Biochemist: This site on a DUF493 domain-containing protein mixes exposed nonpolar side chains with acids, arginines and histidines. How does a nanobody cover the greasy parts while accommodating the charges?

The target is: METTPELQLDYPCHWEYKLVLSVEHNVTTLVQEILEERIHEVRKSQNSTKGNYASYTLRVLVHNADDRKMLFHLLKSHQHIKFVL

The starting nanobody is: QVQLQESGGGLVQAGGSLRLSCAASGRTSSIIETGWYRQAPGKEREFVATISRGGSTLYADSVKGRFTISRDNAKNTVYLQMNSLKPEDTAVYYCAAFARQPYYRSSLFRYYEAYWGQGTQVTVSS

Predicted complex (target, then binder):
């Protein structure tokens, strides 16, 4: 089995995460809990609501690949974020 | 807009310490993150550390426990205290400030502007 090449980006850069969470939760509050004062913006995705869930795009300034991967893990681990893409 | 001036570089023996300074001038109120990157000859520029306006810090794994980033808001200056220096820390160190553009507005995301200093050389001899 061949290994997948590591993603190469010019850091620092803006990276986007797609977040899916129940409509009962406030995405801004959840993201603020994780990112606090880090440079970020979040907005609801176009046509994003299906049933009790909505999707959002979170854009974060990331400084290296470890930062990007750690943020993915932190977001994915949050009890109220259903999926992270 | 924003100008950055690094200082404090130099030659030091392994195990030694240096403190870098990054003084910001211009529209400094727009800055929301300031930090350090470094570039050794023949290598890509790499992240070292950042500090946000509210004091949150982030470090590259290679410098955790040895380097400390801090800020003096009254002087618009960010410091990098580098302890237990190793030859592999030898590089030109660049200060970077990331500022929100106040006249970008949209339902879409905006880019933050990055401002860079000219660099200060740090050389760690074995």
């Amino acid at each position: 089995m061949e290994t997948t090449p590591e993603l190469q980006l010019d850091y620092p850069c803006h990276w986007e995460y797609k977040l899916v969470l129940s409509v009962e939760h406030n995405v801004t509050t959840l993201v603020q809990e994780i990112l606090e004062e880090r440079i970020h913006e979040v907005r609801k995705s176009q046509n994003s609501t299906k049933g009790n869930y909505a999707s959002y795009t979170l854009r974060v300034l990331v400084h290296n690949a470890d930062d990007r991967k750690m943020l993915f893990h932190l977001l994915k681990s949050h009890q109220h974020i259903k999926f992270v893409l | 807009q924003v100008q950055l001036q690094e200082s404090g570089g130099g030659l030091v023996q392994a195990g030694g310490s240096l403190r870098l300074s990054c003084a910001a001038s211009g529209r400094t109120s727009s800055i929301i993150e300031t930090g350090w990157y470094r570039q050794a000859p023949g290598k890509e520029r790499e992240f070292v550390a950042t500090i946000s306006r509210g004091g949150s810090t982030l470090y590259a794994d290679s410098v955790k426990g040895r380097f400390t980033i801090s800020r003096d808001n009254a002087k618009n200056t960010v410091y990098l205290q580098m302890n237990s220096l190793k030859p592999e820390d030898t590089a030109v160190y660049y200060c970077a400030a990331f500022a929100r553009q106040p006249y970008y507005r949209s339902s879409l995301f905006r880019y933050y502007e990055a401002y860079w200093g000219q660099g200060t050389q740090v050389t760690v001899s074995s």

Structural biologist: We can compare each variant with the parent sequence, meaning the best design so far. All structures and outcomes here are computed, with no measurements behind them. Replacements are always in the binder, and numbering runs sequentially along each chain, without an antibody scheme.

Biochemist: Tyr112 in CDR3 rests against target His14 and Ile39. True or false: Y112K weakens binding.

Structural biologist: True, as predicted, so Tyr112 stays. The variant has no reliable modelled placement, leaving no contacts to interpret. Presumably a flexible, charged lysine cannot substitute for the ring's packing surface.

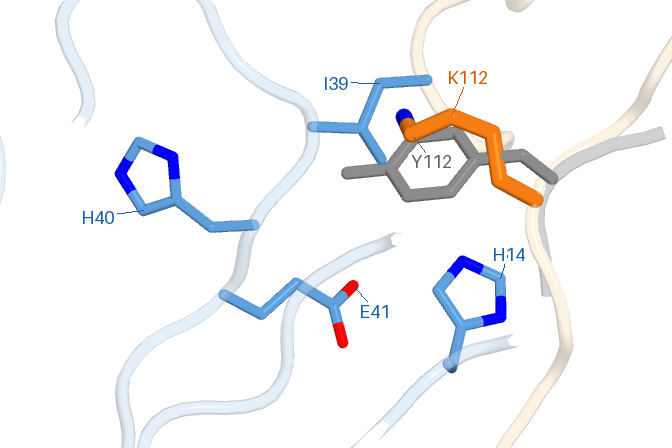
Y112K near target His14, Ile39, His40 and Glu41, with the old side chain gray, the new one orange and target residues blue. Throughout, dashed lines are the polar contacts of just the one model drawn; only those that persist from model to model count as bonds in the text.

Biochemist: Ile32 in CDR1 touches target Ile39. Would ordering I32Q give me a better binder?

Structural biologist: Yes, a better one by prediction, and it becomes the parent sequence. Gln32 still touches Ile39, while binder Glu33 gains a hydrogen bond to that residue's backbone. Glutamine may help its neighbour settle into position.

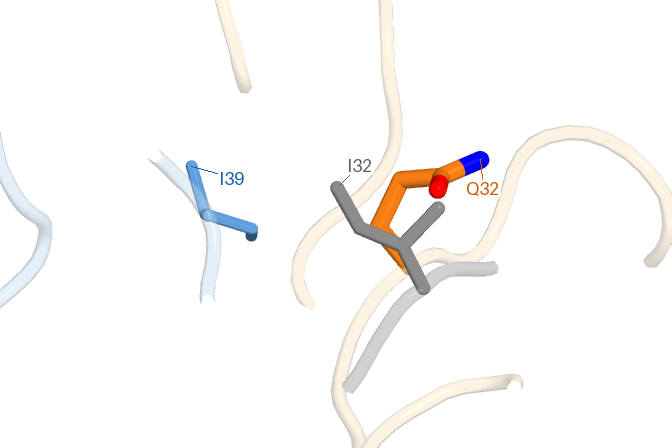
I32Q beside target Ile39.

Biochemist: Gly54 in CDR2 only grazes target Glu37. How do you rate G54P?

Structural biologist: It probably underperforms the parent sequence by a wide margin. Proline packs against Glu37, but binder Glu33 loses its bond to the target backbone. Proline's rigidity and missing amide hydrogen may suit this loop poorly.

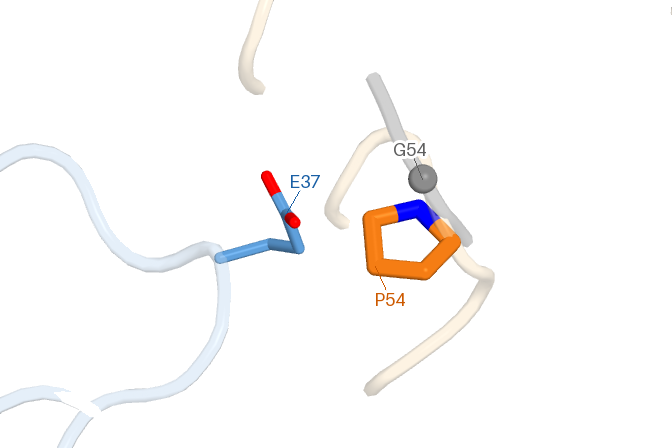
G54P beside target Glu37.

Biochemist: Arg110 in CDR3 makes a salt bridge and a backbone hydrogen bond with target Glu41. Does R110Q tend to improve or spoil binding?

Structural biologist: Neither, in the predictions, so Arg110 stays. Glutamine trades the salt bridge for packing and keeps the backbone bond, suggesting the charge is dispensable.

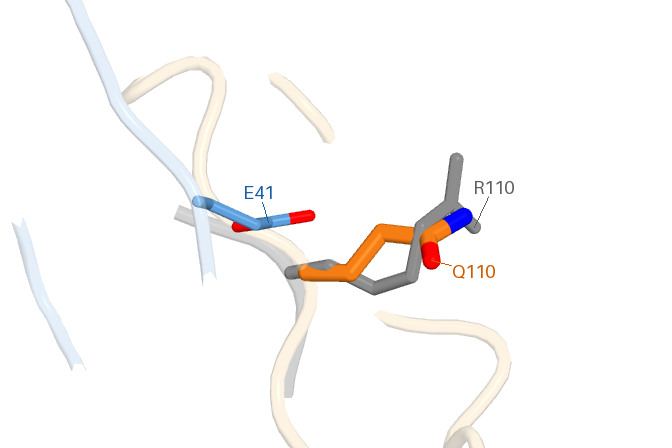
R110Q beside target Glu41.

Biochemist: Leu108 in CDR3 hydrogen-bonds through its backbone to target Arg43. Does L108G reduce affinity?

Structural biologist: No, predicted affinity rises, and Gly108 is carried forward. The backbone bond persists, while binder Arg105 now lies near the similarly charged target Arg59. Those contacts don't explain the gain, though glycine might let the loop relax.

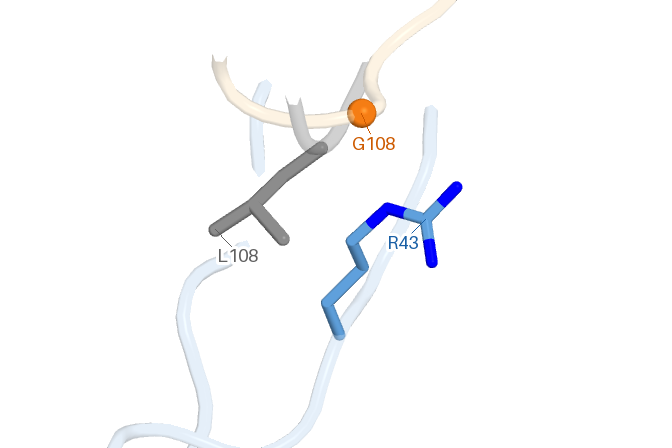
L108G beside target Arg43.

Biochemist: Ser107 in CDR3 scarcely reaches target Arg43. My colleague thinks S107G binds more poorly. Is that so?

Structural biologist: No, computed binding is comparable, and Ser107 stays. Glycine's contact is just as marginal, so the hydroxyl probably contributes little.

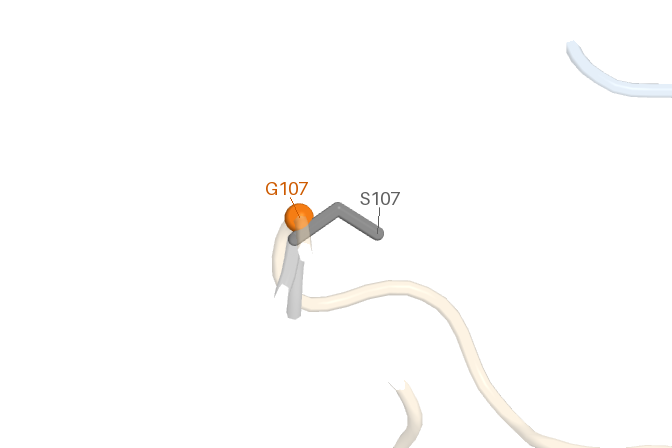
S107G, with no target residue near enough to draw.

Biochemist: Ser56 in CDR2 hydrogen-bonds to target Glu36. True or false: S56K no longer binds as well as the parent sequence.

Structural biologist: False; it is predicted to bind just as well, though it isn't adopted. Lysine forms a salt bridge with Glu36 and leans on target Glu37, which gains a hydrogen bond from binder Ser52. The cost of desolvating and ordering lysine may cancel those gains.

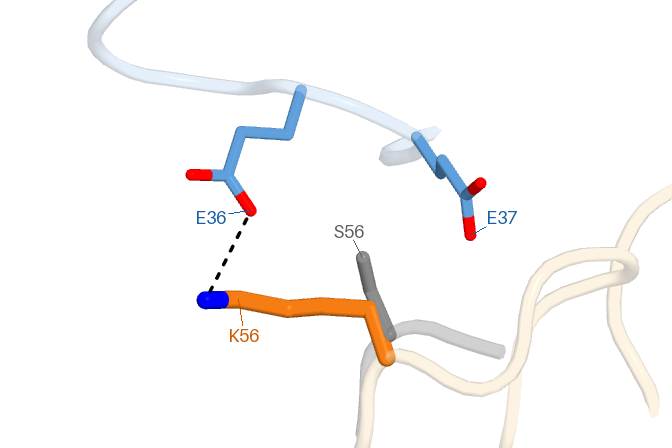
S56K beside target Glu36 and Glu37.

Biochemist: Phe98 in CDR3 sits against target Pro12 and Leu61. Would F98R be a better binder to order?

Structural biologist: No, it is predicted to be far worse. Arginine touches target Ile39 and Leu61 but leaves Pro12. Binder Ser52 gains a hydrogen bond to target Glu37, while binder Glu33 loses its bond to the target backbone. Placing charge against this nonpolar patch is probably costly.

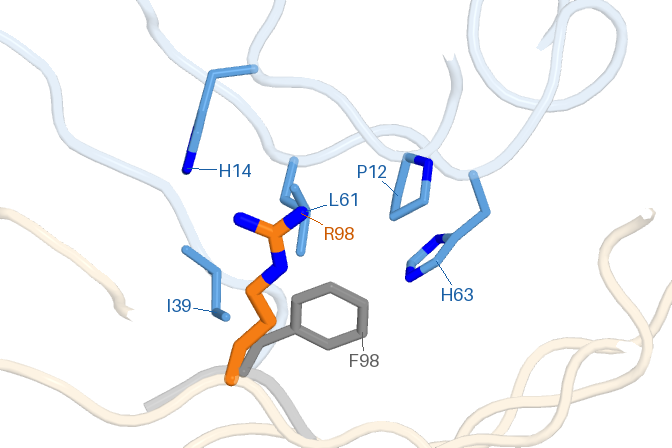
F98R among target Pro12, His14, Ile39, Leu61 and His63.

Biochemist: In the current parent sequence, Gly54 makes a backbone hydrogen bond to target Glu37. Evaluate G54K.

Structural biologist: It probably matches the parent sequence, which stays unchanged. Lysine keeps that bond and adds packing on Glu37. Binder Ser52 gains a hydrogen bond to Glu37, but binder Ser56 loses its own to target Glu36. Since a long side chain fits, proline's problem was likely its backbone.

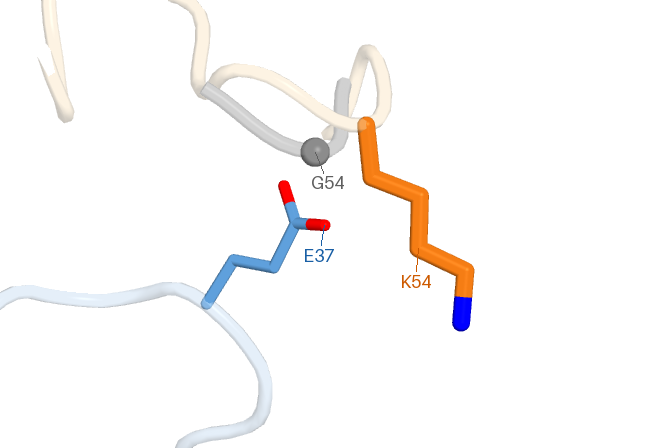
K54 replacing glycine in the G54K variant, beside target Glu37.

Biochemist: Framework Thr50 lies against target His63. Does T50Y help or harm binding?

Structural biologist: It harms predicted binding. Tyrosine keeps the His63 contact, and both touches and hydrogen-bonds to target Arg38. However, binder Ser52 and Ser56 lose their contacts with target Glu37 and Glu36, respectively. The bulky ring may displace CDR2.

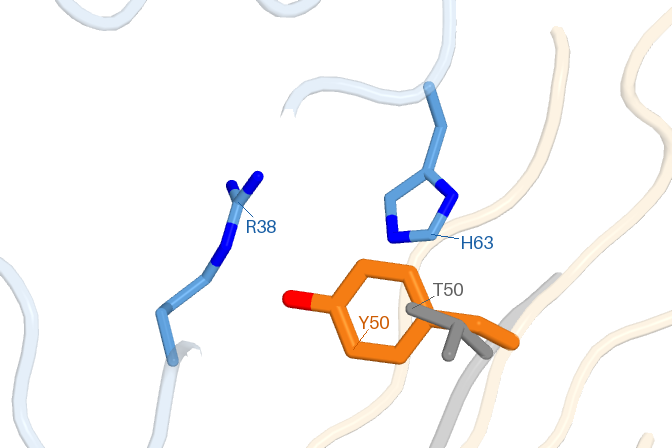
T50Y beside target Arg38 and His63.

Biochemist: Back to Phe98, on target Pro12 and Leu61. Does F98M lower affinity?

Structural biologist: Yes, modelled affinity falls. Methionine touches target Ile39 and Leu61 but misses Pro12. Binder Glu33 and Ser56 each lose a hydrogen bond, although Ser52 gains one. Being nonpolar seems insufficient here; the ring's shape probably matters too.

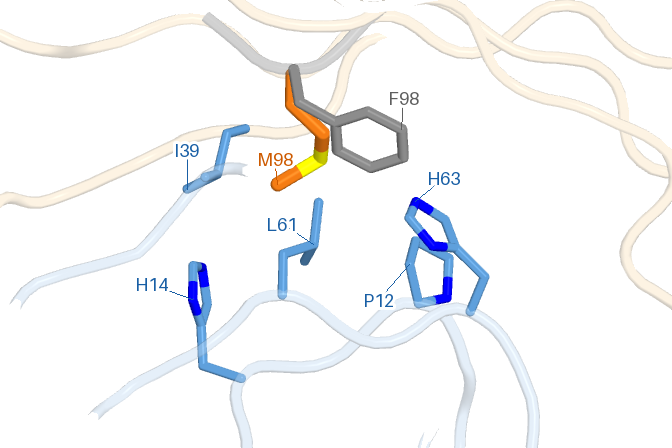
F98M among target Pro12, His14, Ile39, Leu61 and His63.

Biochemist: Phe109 in CDR3 covers target Glu41, Arg43, Thr57 and Arg59. My colleague expects F109L to bind more poorly. Do you agree?

Structural biologist: Yes, the prediction supports your colleague. Leucine loses Thr57 while retaining the other partners. A broad ring probably spans the threonine and the carbon stems of those charged residues better.

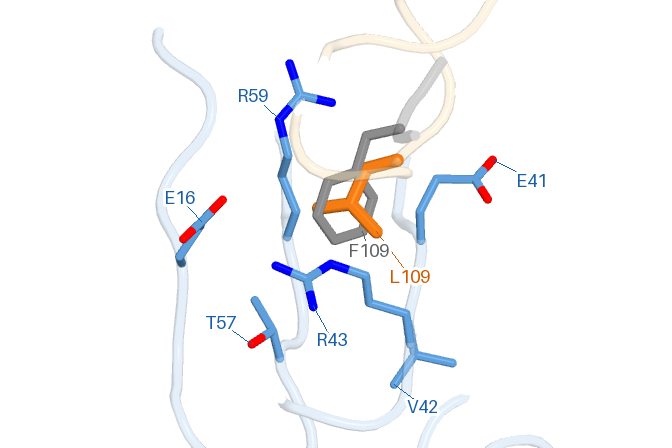
F109L among target Glu16, Glu41, Val42, Arg43, Thr57 and Arg59.

Biochemist: Consider Thr50 again, against target His63. True or false: T50H binds less well than the parent sequence.

Structural biologist: True, by prediction. Histidine keeps the packing and adds a hydrogen bond to His63, so the contacts don't explain the decline. Taken with tyrosine, it suggests that rings fit poorly here.

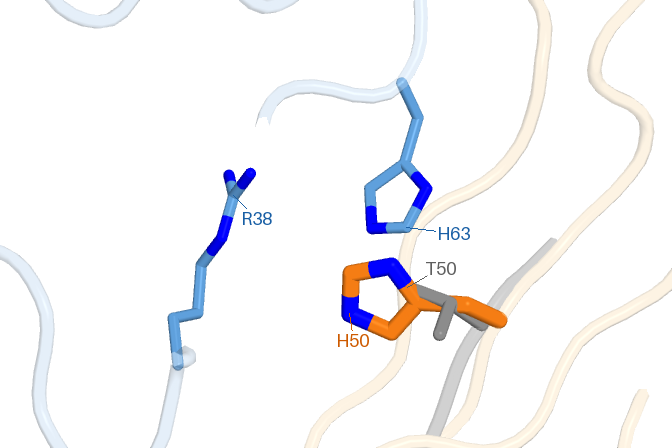
T50H beside target Arg38 and His63.

Biochemist: Would I get a better binder from F98E, putting an acid where the ring meets target Pro12 and Leu61?

Structural biologist: No, expect a far worse one. Glutamate touches Leu61 and hydrogen-bonds to target His14, but leaves Pro12. Binder Glu33 and Tyr37 lose hydrogen bonds to target Ile39 and His63, respectively, and binder Ser52 comes away from target Glu37. One new bond probably cannot repay burying a carboxylate.

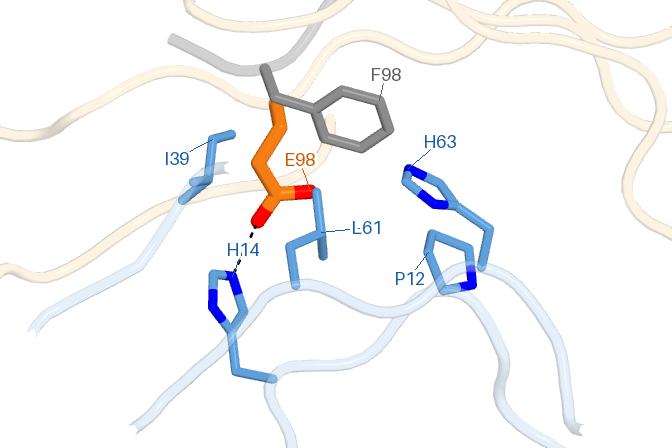
F98E among target Pro12, His14, Ile39, Leu61 and His63.

Biochemist: How does F98W compare, enlarging the ring that contacts target Pro12 and Leu61?

Structural biologist: It probably equals the parent sequence, so Phe98 stays. Tryptophan holds both contacts and also reaches target Ile39 and His63. Of the residues tried here, only the aromatics keep Pro12, which may explain their advantage.

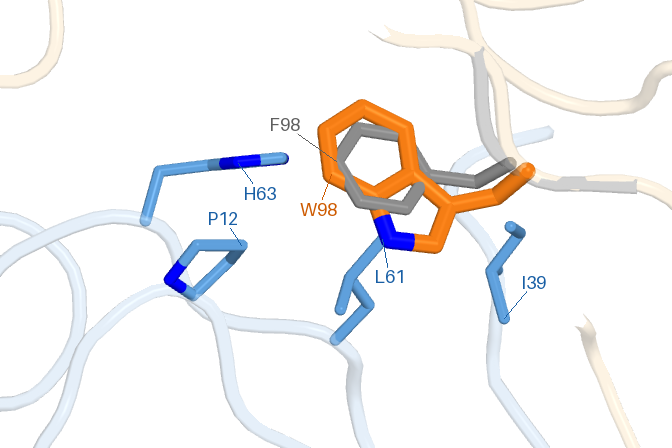
F98W among target Pro12, Ile39, Leu61 and His63.

Biochemist: Arg105 in CDR3 sits near another positive charge, target Arg59. Does R105D tend to improve or spoil binding?

Structural biologist: It improves predicted binding and joins the parent sequence. Aspartate forms a salt bridge with Arg59, although binder Arg110 loses packing against target Glu41. Turning repulsion into attraction likely outweighs that loss.

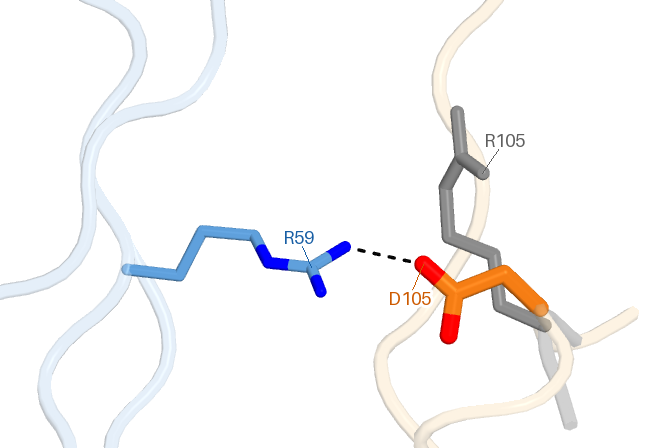
R105D beside target Arg59.

Biochemist: Which design comes out best overall?

Structural biologist: The one carrying I32Q, L108G and R105D, which is predicted to be far better than the start and has a confidently modelled interface.

Its sequence is: QVQLQESGGGLVQAGGSLRLSCAASGRTSSIQETGWYRQAPGKEREFVATISRGGSTLYADSVKGRFTISRDNAKNTVYLQMNSLKPEDTAVYYCAAFARQPYYDSSGFRYYEAYWGQGTQVTVSS

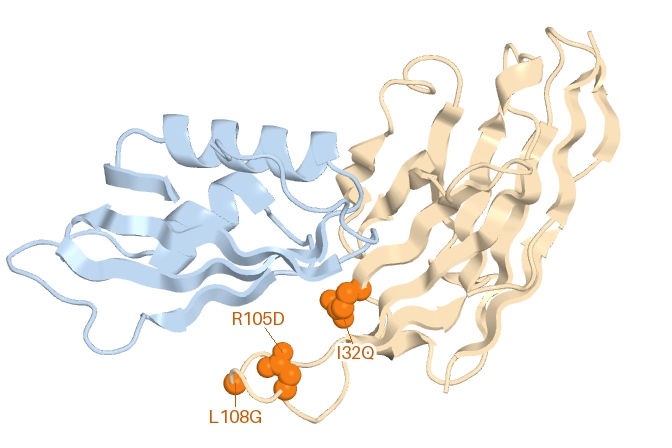
The whole final complex, with the target pale blue, the binder pale orange and the side chains that differ from the start as orange spheres.

Biochemist: So what does this target want from a binder?

Structural biologist: The predictions favor three aromatic side chains in CDR3: phenylalanine or tryptophan at 98 over target Pro12, Ile39 and Leu61; Phe109 across the target strands around Thr57; and Tyr112 against target His14 and Ile39.

Around these, they favor Asp105 facing target Arg59, glycine at 108, and Gln32 beside the binder's Glu33, which hydrogen-bonds to target His63 and the Ile39 backbone. CDR3 also bonds through its own backbone to target Glu41 and Arg43. Framework Tyr37, Arg45, Phe47 and Trp116 make contacts too, though no variant tests them.

Binder positions 56, 107 and 110 tolerate the replacements tried, and 54 accepts lysine. The predictions argue against proline at 54, rings in place of the compact Thr50, a positive charge at 105, and giving up any of the three aromatics, especially for a charged residue at 98.